User: The target is flagellar protein FliT from Symbiobacterium thermophilum.

Target sequence: MSSGRAAMVESAGLQRAYREALALGEELLRVLQQPPTEEGLARVEQLVEARGRAMQEAQSLLAQGAERQFREDLEALLRQQQALEGQMRRWMDALRTALGEAGAARASAAGARRMMGTRPAARWLDERR

Starting minibinder: MTEREIEEKIEILRLYMEDAQLLLEALRIDAFGDDGESASALARAYRRAWRRLRRALRRARRR

The predicted pose of the binder on its target:
């Protein structure tokens, strides 16, 4: 392939992949600014997969010999990743709190059932003392 | 959401951060030409992490 035309096509593809990943990361940041909901989590799952594929495309193009260009776009991706990790940790903390609350509710329900079977008889007797 | 569903979502987020970190480090090394060492180790780790993420996403979608 002629070097000039092939390099131009690969360079356009590389820049497109970086910019797609950046656009998907910005949408991720927007979603992650809200509390985690089922809809938000489903959206995050779609976006993380799409952003991952865009970054894989960039890696593939570099491996095929695309010129090492668009440093500013890649540096923006690196900065964006730091912001995403911060937001994802906040979401993970919120989900961990929800997990603890779900576990406590289940344990309380199980304890209440056990107490209902035993405690009504025992409580009845105690109150008569 | 159930406790299992919440655990799955936490795992997906954790896998994504690990996976993206590995891929972006590989991109940085390839694009900047600074290091040249262990790029194949990073690529291997990245592919393993990506497969784990994809499996977790598929599992979540089946529910």
């Amino acid at each position: 392939m002629s070097s000039g035309r092939a390099a131009m096509v690969e360079s356009a593809g590389l820049q497109r992949a970086y910019r797609e990943a950046l656009a998907l990361g910005e949408e991720l940041l927007r979603v992650l600014q809200q509390p985690p909901t089922e809809e938000g989590l489903a959206r995050v799952e779609q976006l993380v997969e799409a952003r991952g594929r865009a970054m894989q495309e960039a890696q593939s193009l570099l491996a095929q010999g695309a010129e090492r260009q668009f440093r500013e776009d890649l540096e923006a991706l690196l900065r964006q990743q730091q912001a995403l990790e911060g937001q994802m940790r906040r979401w993970m903390d919120a989900l961990r709190t929800a997990l603890g609350e779900a576990g406590a509710a289940r344990a309380s329900a199980a304890g209440a059932r056990r107490m209902m079977g035993t405690r009504p008889a025992a409580r009845w007797l105690d109150e008569r003392r | 959401m159930t406790e299992r569903e919440i655990e799955e979502k936490i795992e997906i987020l954790r896998l994504y951060m690990e996976d993206a970190q590995l891929l972006l480090e590989a991109l940085r090394i390839d694009a900047f030409g600074d290091d040249g060492e262990s790029a194949s180790a990073l690529a291997r780790a990245y592919r393993r992490a990506w497969r784990r993420l994809r499996r977790a996403l598929r599992r979540a979608r089946r529910r």

Expert: Every structure and outcome here is a computed prediction, with no laboratory measurement behind it.

User: What does I10F+L24F+R61V do? On the binder's first helix, I10 touches the target's L95 and R96, and L24 its M55 and Q81. On the second, R61 forms a salt bridge with target E49.

Expert: The predicted effect is negative, so the starting design remains the current lead. Both phenylalanines reach more of the target, F10 adding L41 and M92, and F24 adding R51, L77 and L78. But V61 loses the salt bridge, and the binder moves, pulling its E3 away from the target. Those losses may outweigh the added surface.

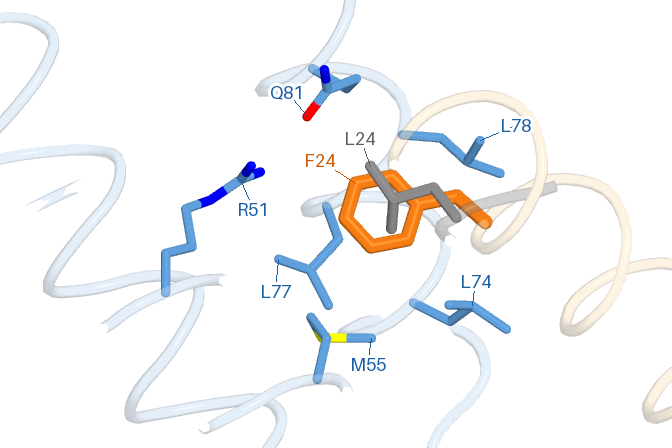
L24F is shown with the old side chain gray, the new one orange, and target residues including R51, M55, L77 and Q81 blue. In every panel, a dashed line is a polar contact in that particular model; a bond that most other predictions lack is treated as absent in the text.

User: And L27F+F32D? Near the end of the first helix, L27 lies against target M55, A58 and Q59, and F32 against R71 and L74.

Expert: The predicted effect is positive, and this becomes the current lead. The binder resettles, with F27 among target Y18, A58, Q59, L62 and L74, and D32 in a salt bridge with R71. The ring probably fills a largely hydrophobic pocket while the acid complements the arginine, though their contributions cannot be separated.

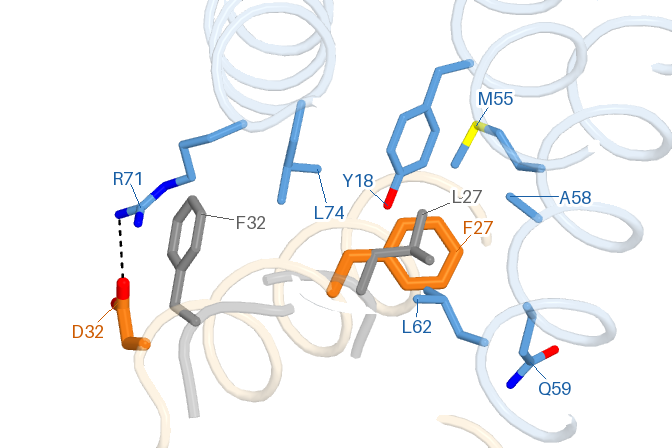
L27F+F32D is shown with target Y18, A58, Q59, L62, R71 and L74.

User: How about I10V+L13N+L23Q+L24D? Along the first helix, I10 meets target M92, L95 and R96, L13 meets V44, E45 and V48, and L23 and L24 share M55.

Expert: The predicted effect is strongly negative, with no reliable binding arrangement. Replacing leucines with polar residues probably removes much of the hydrophobic face that holds the helix against FliT.

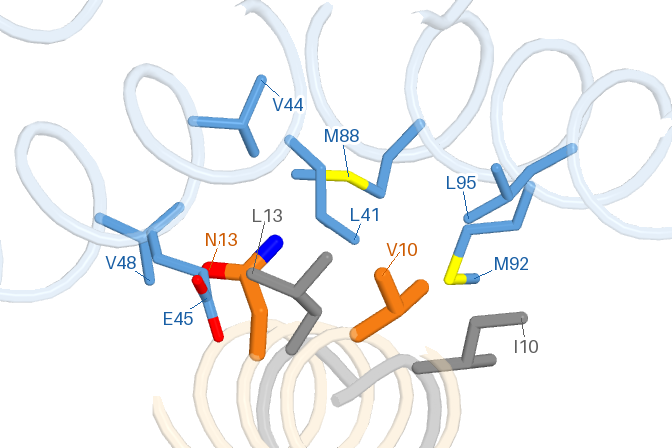
L13N and I10V, laid onto the earlier design's pose, appear with target V44, V48, M92 and L95.

User: What about I6R+L23I+A26V+S40R? I6 touches target L95 and L99, and L23 touches M55, Q56 and Q59. Binder A26 and S40 have no lasting target contact.

Expert: This variant becomes the current lead, as the predicted effect is positive. R6 keeps L99 and gains a salt bridge with target E38, I23 keeps M55 and Q59, and V26 and R40 stay off the interface. The new charge pair may help, but so might changes within the binder.

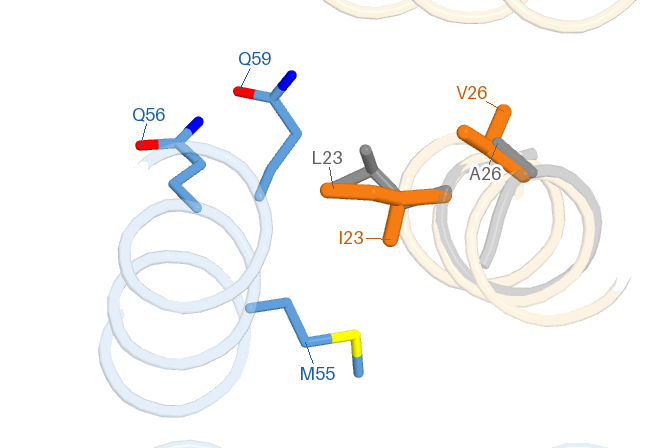
L23I and A26V are shown with target M55, Q56 and Q59.

User: What happens with Y16G+D32G? Y16, midway along the first helix, rests on target V48 and E49, while D32 pairs with R71.

Expert: The predicted effect is negative. G16 only grazes V48, and G32 only grazes R71. Losing the ring and the salt bridge is a likely cause, and glycine also tends to loosen helices.

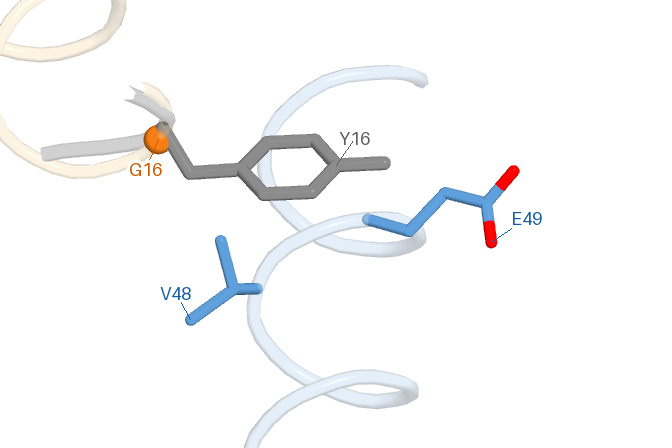
Y16G is shown with target V48 and E49.

User: And R6L+Q21K+W50K? R6 has its contacts with target E38 and L99, Q21 touches Q81, and W50, on the second helix, brushes Q56.

Expert: Here the predicted effect is positive, and the current lead takes all these swaps. L6 lies against target L95, R96 and L99, K21 reaches E85 as well as Q81, and K50 skims Q59. Leucine plausibly suits that hydrophobic patch, and lysine the nearby acid. The E38 salt bridge appears dispensable.

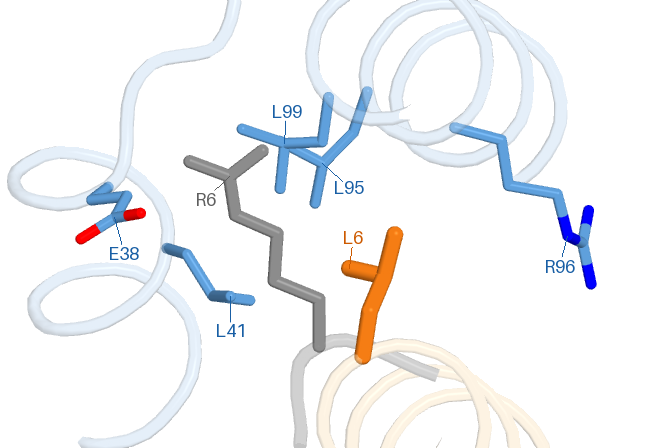
R6L is shown with target E38, L95, R96 and L99.

User: How does I10L+D30K fare? I10 touches target M92 and R96. D30 sits against R68 in a target loop, with a backbone hydrogen bond.

Expert: Its predicted effect is negative. L10 keeps the same partners, but K30 leaves R68 and just brushes L62, and binder M17 loses target L84. Putting a positive charge where an acid sat beside arginine may be the problem.

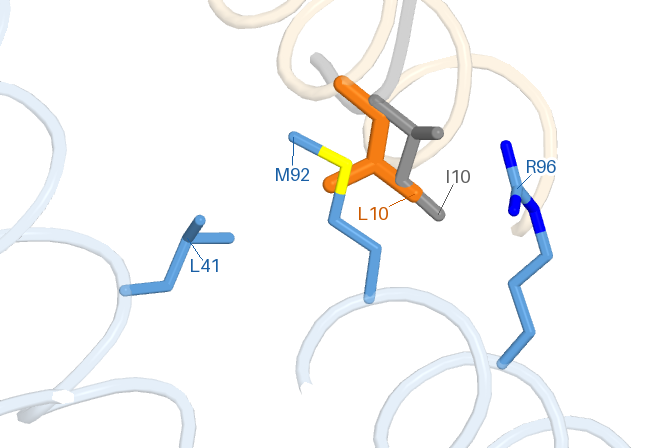
I10L is shown with target L41, M92 and R96.

User: What about L13V+Y16L+A20K+F27R? L13 touches target V44, E45, V48 and M92, Y16 touches V48 and E49, A20 faces M55, and F27 occupies the Y18 pocket.

Expert: The predicted effect is heavily negative, and the binder cannot be placed with confidence. Shrinking side chains around V48 while bringing positive charges to hydrophobic surfaces probably weakens several anchors at once.

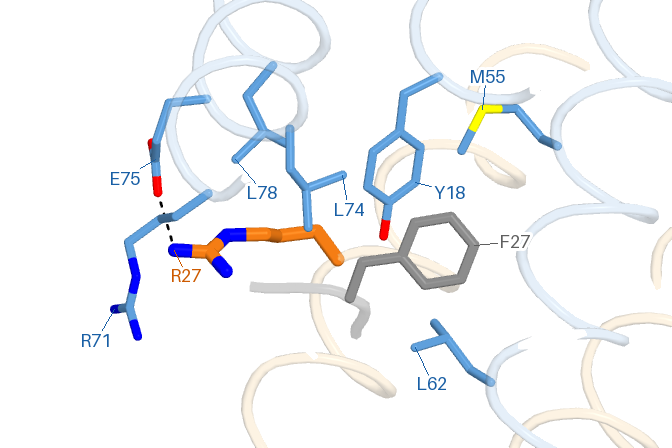
F27R is shown with target Y18, M55, L62 and L74.

User: And R14Q+A20Q+L24I+F27D? R14 sits near the like charge of target R96, A20 faces M55, L24 meets M55, L77, L78 and Q81, and F27 fills its pocket.

Expert: The predicted effect is negative. Q14 removes the like-charge pairing, Q20 hydrogen bonds to target R51 and the V48 backbone, and I24 keeps its partners. D27 hydrogen bonds to Y18 but loses A58 and Q59. The new polar bonds seemingly cannot make up for the missing ring.

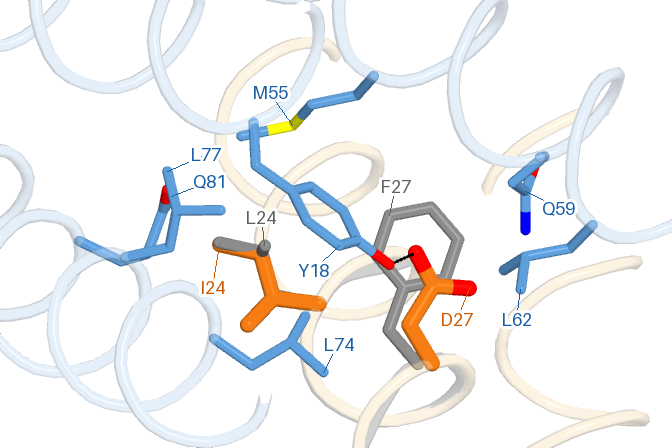
L24I and F27D are shown with target Y18, M55, L62, L74 and L77.

User: What does Y16D+D32S+Y46M do? Y16 covers target V48 and E49, D32 pairs with R71, and Y46, on the second helix, touches Q59.

Expert: It has a large negative predicted effect. D16 keeps only V48, S32 loses the salt bridge, and M46 has no lasting target contact. Besides these losses, an acid at binder position 16 may be repelled by target E49.

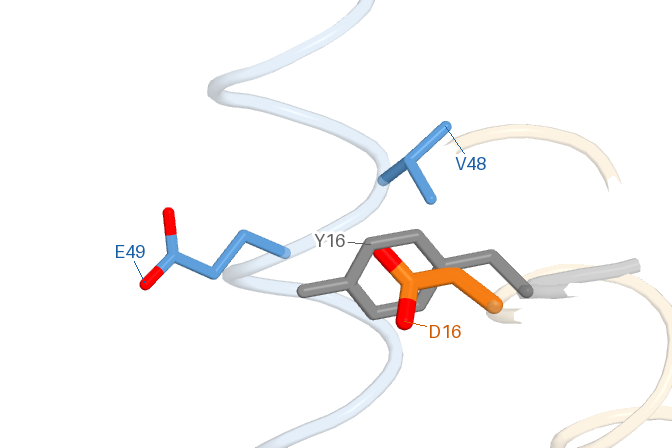
Y16D is shown with target V48 and E49.

User: How about I10L+M17L? I10 touches target M92 and R96, while M17 lies on L84 and M88, with a backbone hydrogen bond to Q81.

Expert: The predicted effect is negative. L10 keeps its partners and L17 keeps Q81 and M88, but target L84 is lost, as is binder K21's contact with E85. Methionine's longer, flexible chain may fit here better than branched leucine.

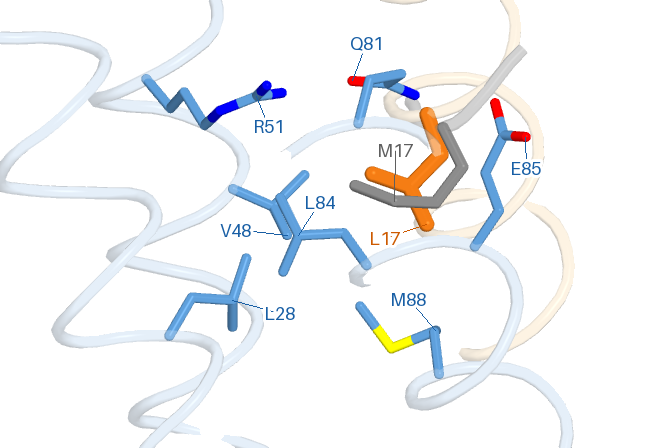
M17L is shown with target Q81, L84, E85 and M88.

User: And K9R+Y16F+M17Q+F27R? K9 touches target L41 and forms a salt bridge with E45. Y16 covers V48 and E49, M17 covers L84 and M88, and F27 sits by Y18.

Expert: The predicted effect is sharply negative, and the binder changes position. R9 keeps the salt bridge and F16 touches V48 and M88, but Q17 only skims E85 and R89, and R27 leaves the pocket for L78. Giving up the hydrophobic anchors at binder positions 17 and 27 is the likeliest explanation.

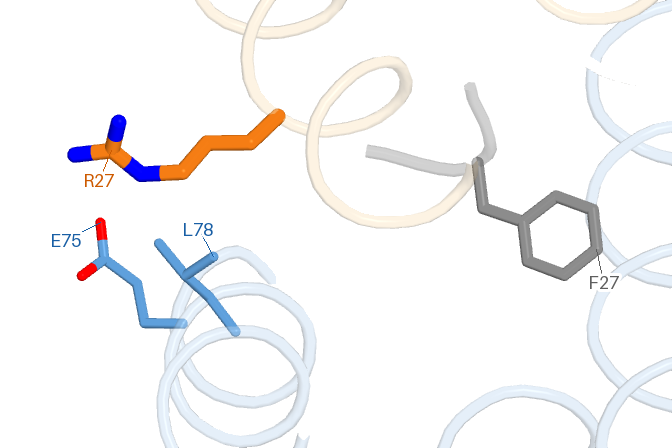
F27R is shown with target E75 and L78, the old binder laid onto the new pose.

User: What about K9R+I10L+A20D? K9 pairs with target E45, I10 touches M92 and R96, and A20 faces M55.

Expert: The predicted effect is neutral, so the current lead stays. R9 keeps the salt bridge, L10 keeps its partners, and D20 adds a salt bridge with target R51 while still touching M55. Binder M17 loses L84, so gains and losses may cancel. This also suggests that I10L alone need not be costly.

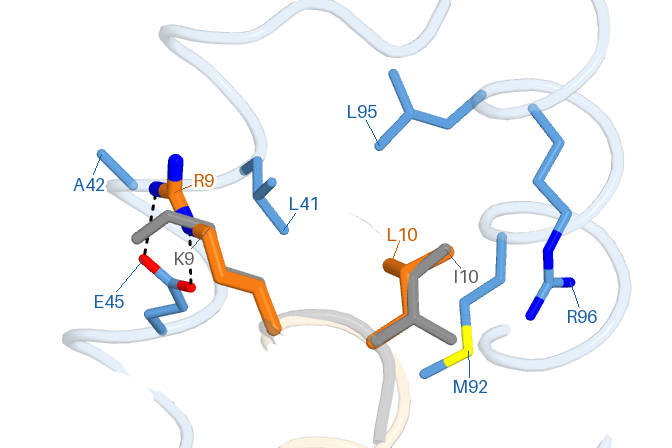
I10L and K9R are shown with target L41, E45, M92 and R96.

User: How does Y16R+I23F+L24F fare? Y16 rests on target V48 and E49, I23 on M55 and Q59, and L24 on M55, L77, L78 and Q81.

Expert: For this variant the predicted effect is negative. R16 touches V48 without pairing with E49, and F24 trades Q81 for R51. F23 spreads onto Y18, A58 and L62, while binder F27 loses Y18, suggesting that the rings compete for one pocket.

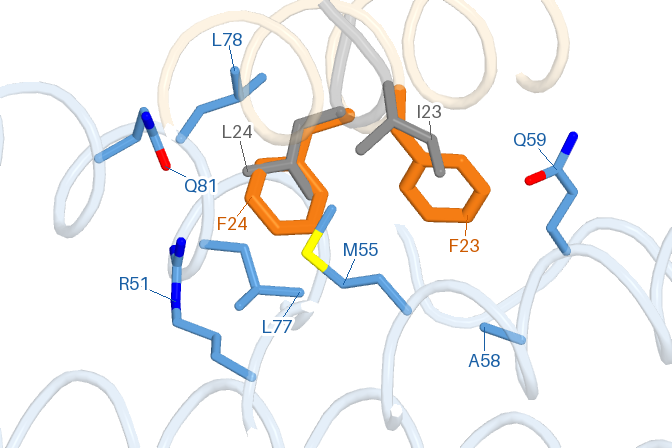
L24F and I23F are shown with target R51, M55, A58, Q59 and L77.

User: And L6V+L24F+E25L? L6 touches target L95, R96 and L99, L24 sits between M55 and L78, and E25 grazes L78.

Expert: The predicted effect is strongly negative, and no dependable complex emerges. Valine may be too short for the L95 patch, and every variant carrying F24 has lost ground, but without trustworthy contacts the cause is uncertain.

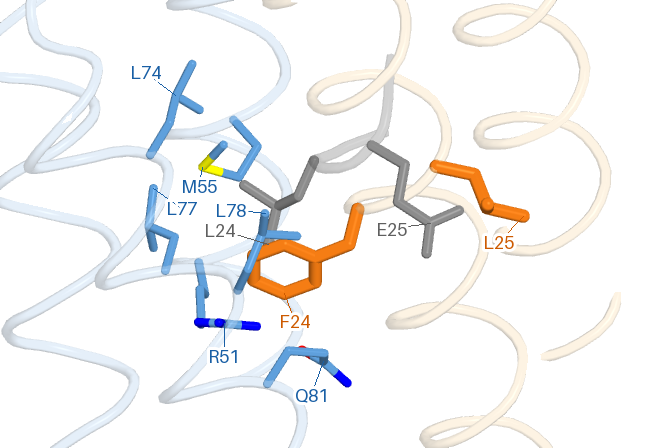
L24F and E25L are shown with target M55, L77, L78 and Q81.

User: What happens with E7N+M17K+F27W+G33I? E7 forms a salt bridge with target R96, M17 covers L84 and M88, and F27 fills the Y18 pocket. G33, in the binder's loop, has no lasting target contact.

Expert: The predicted effect is large and negative, with the binder displaced. W27 keeps the pocket, adding M55 and a hydrogen bond to Q59, and I33 brushes R68. However, N7 loses the salt bridge and K17 touches only E85. Those losses may matter more than the larger ring.

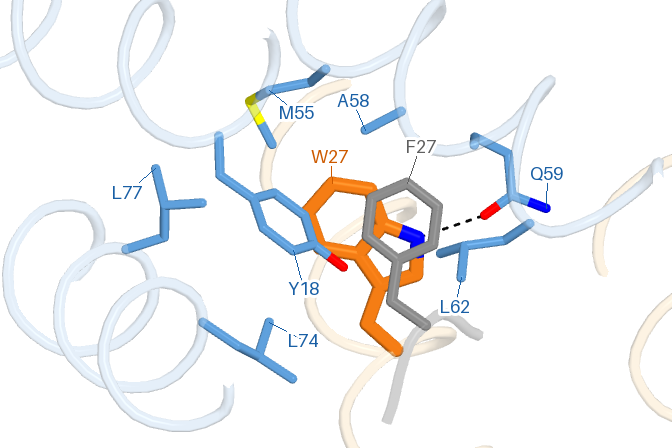
F27W is shown with target Y18, M55, Q59, L62 and L74, the old binder laid onto the new pose.

User: What about L6I+I10L+A20P+K21Q? L6 and I10 flank target R96, A20 faces M55, and K21 touches Q81 and E85.

Expert: The predicted effect is severely negative, leaving the binder's placement unresolved. Proline is the main suspect, since it cannot donate a backbone hydrogen bond and sits in the middle of the binding helix, though the other swaps may contribute.

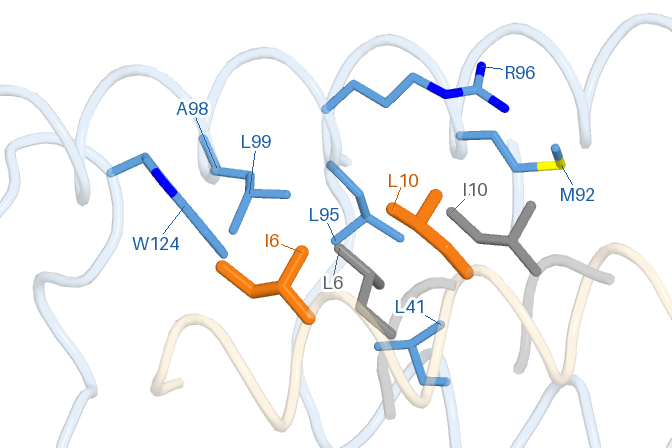
L6I and I10L are shown with target M92, L95, R96 and L99.

User: Which design comes out best, and what does FliT want from a binder?

Expert: The best carries I6L+Q21K+L23I+A26V+L27F+F32D+S40R+W50K relative to the start. It is predicted to be far better, with a confidently modelled interface.

Final sequence: MTERELEEKIEILRLYMEDAKLILEVFRIDADGDDGESARALARAYRRAKRRLRRALRRARRR

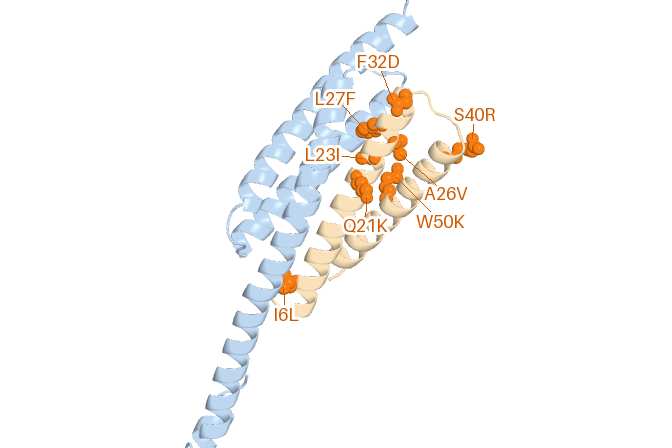
The final complex shows the target in pale blue, the binder in pale orange, and side chains that differ from the start as orange spheres.

Because the swaps come in groups, preferences at single positions are inferences. The predictions favor one long helix with a hydrophobic face. Binder L6 and I10 cover the target's M92 to L99 stretch, L13 and Y16 sit around V48, and the flexible M17 reaches L84 and M88. Medium-sized aliphatic residues at 23 and 24 meet M55, and phenylalanine at 27 fills the pocket lined by Y18, L62 and L74.

Around that face, they favor complementary charges: acids at binder positions 7, 30 and 32 beside target R96, R68 and R71, and positive residues at 9 and 21 near E45 and E85. They disfavor polar or charged replacements for the central hydrophobic anchors, extra rings at 23 and 24, and glycine or proline in the middle of the binding helix.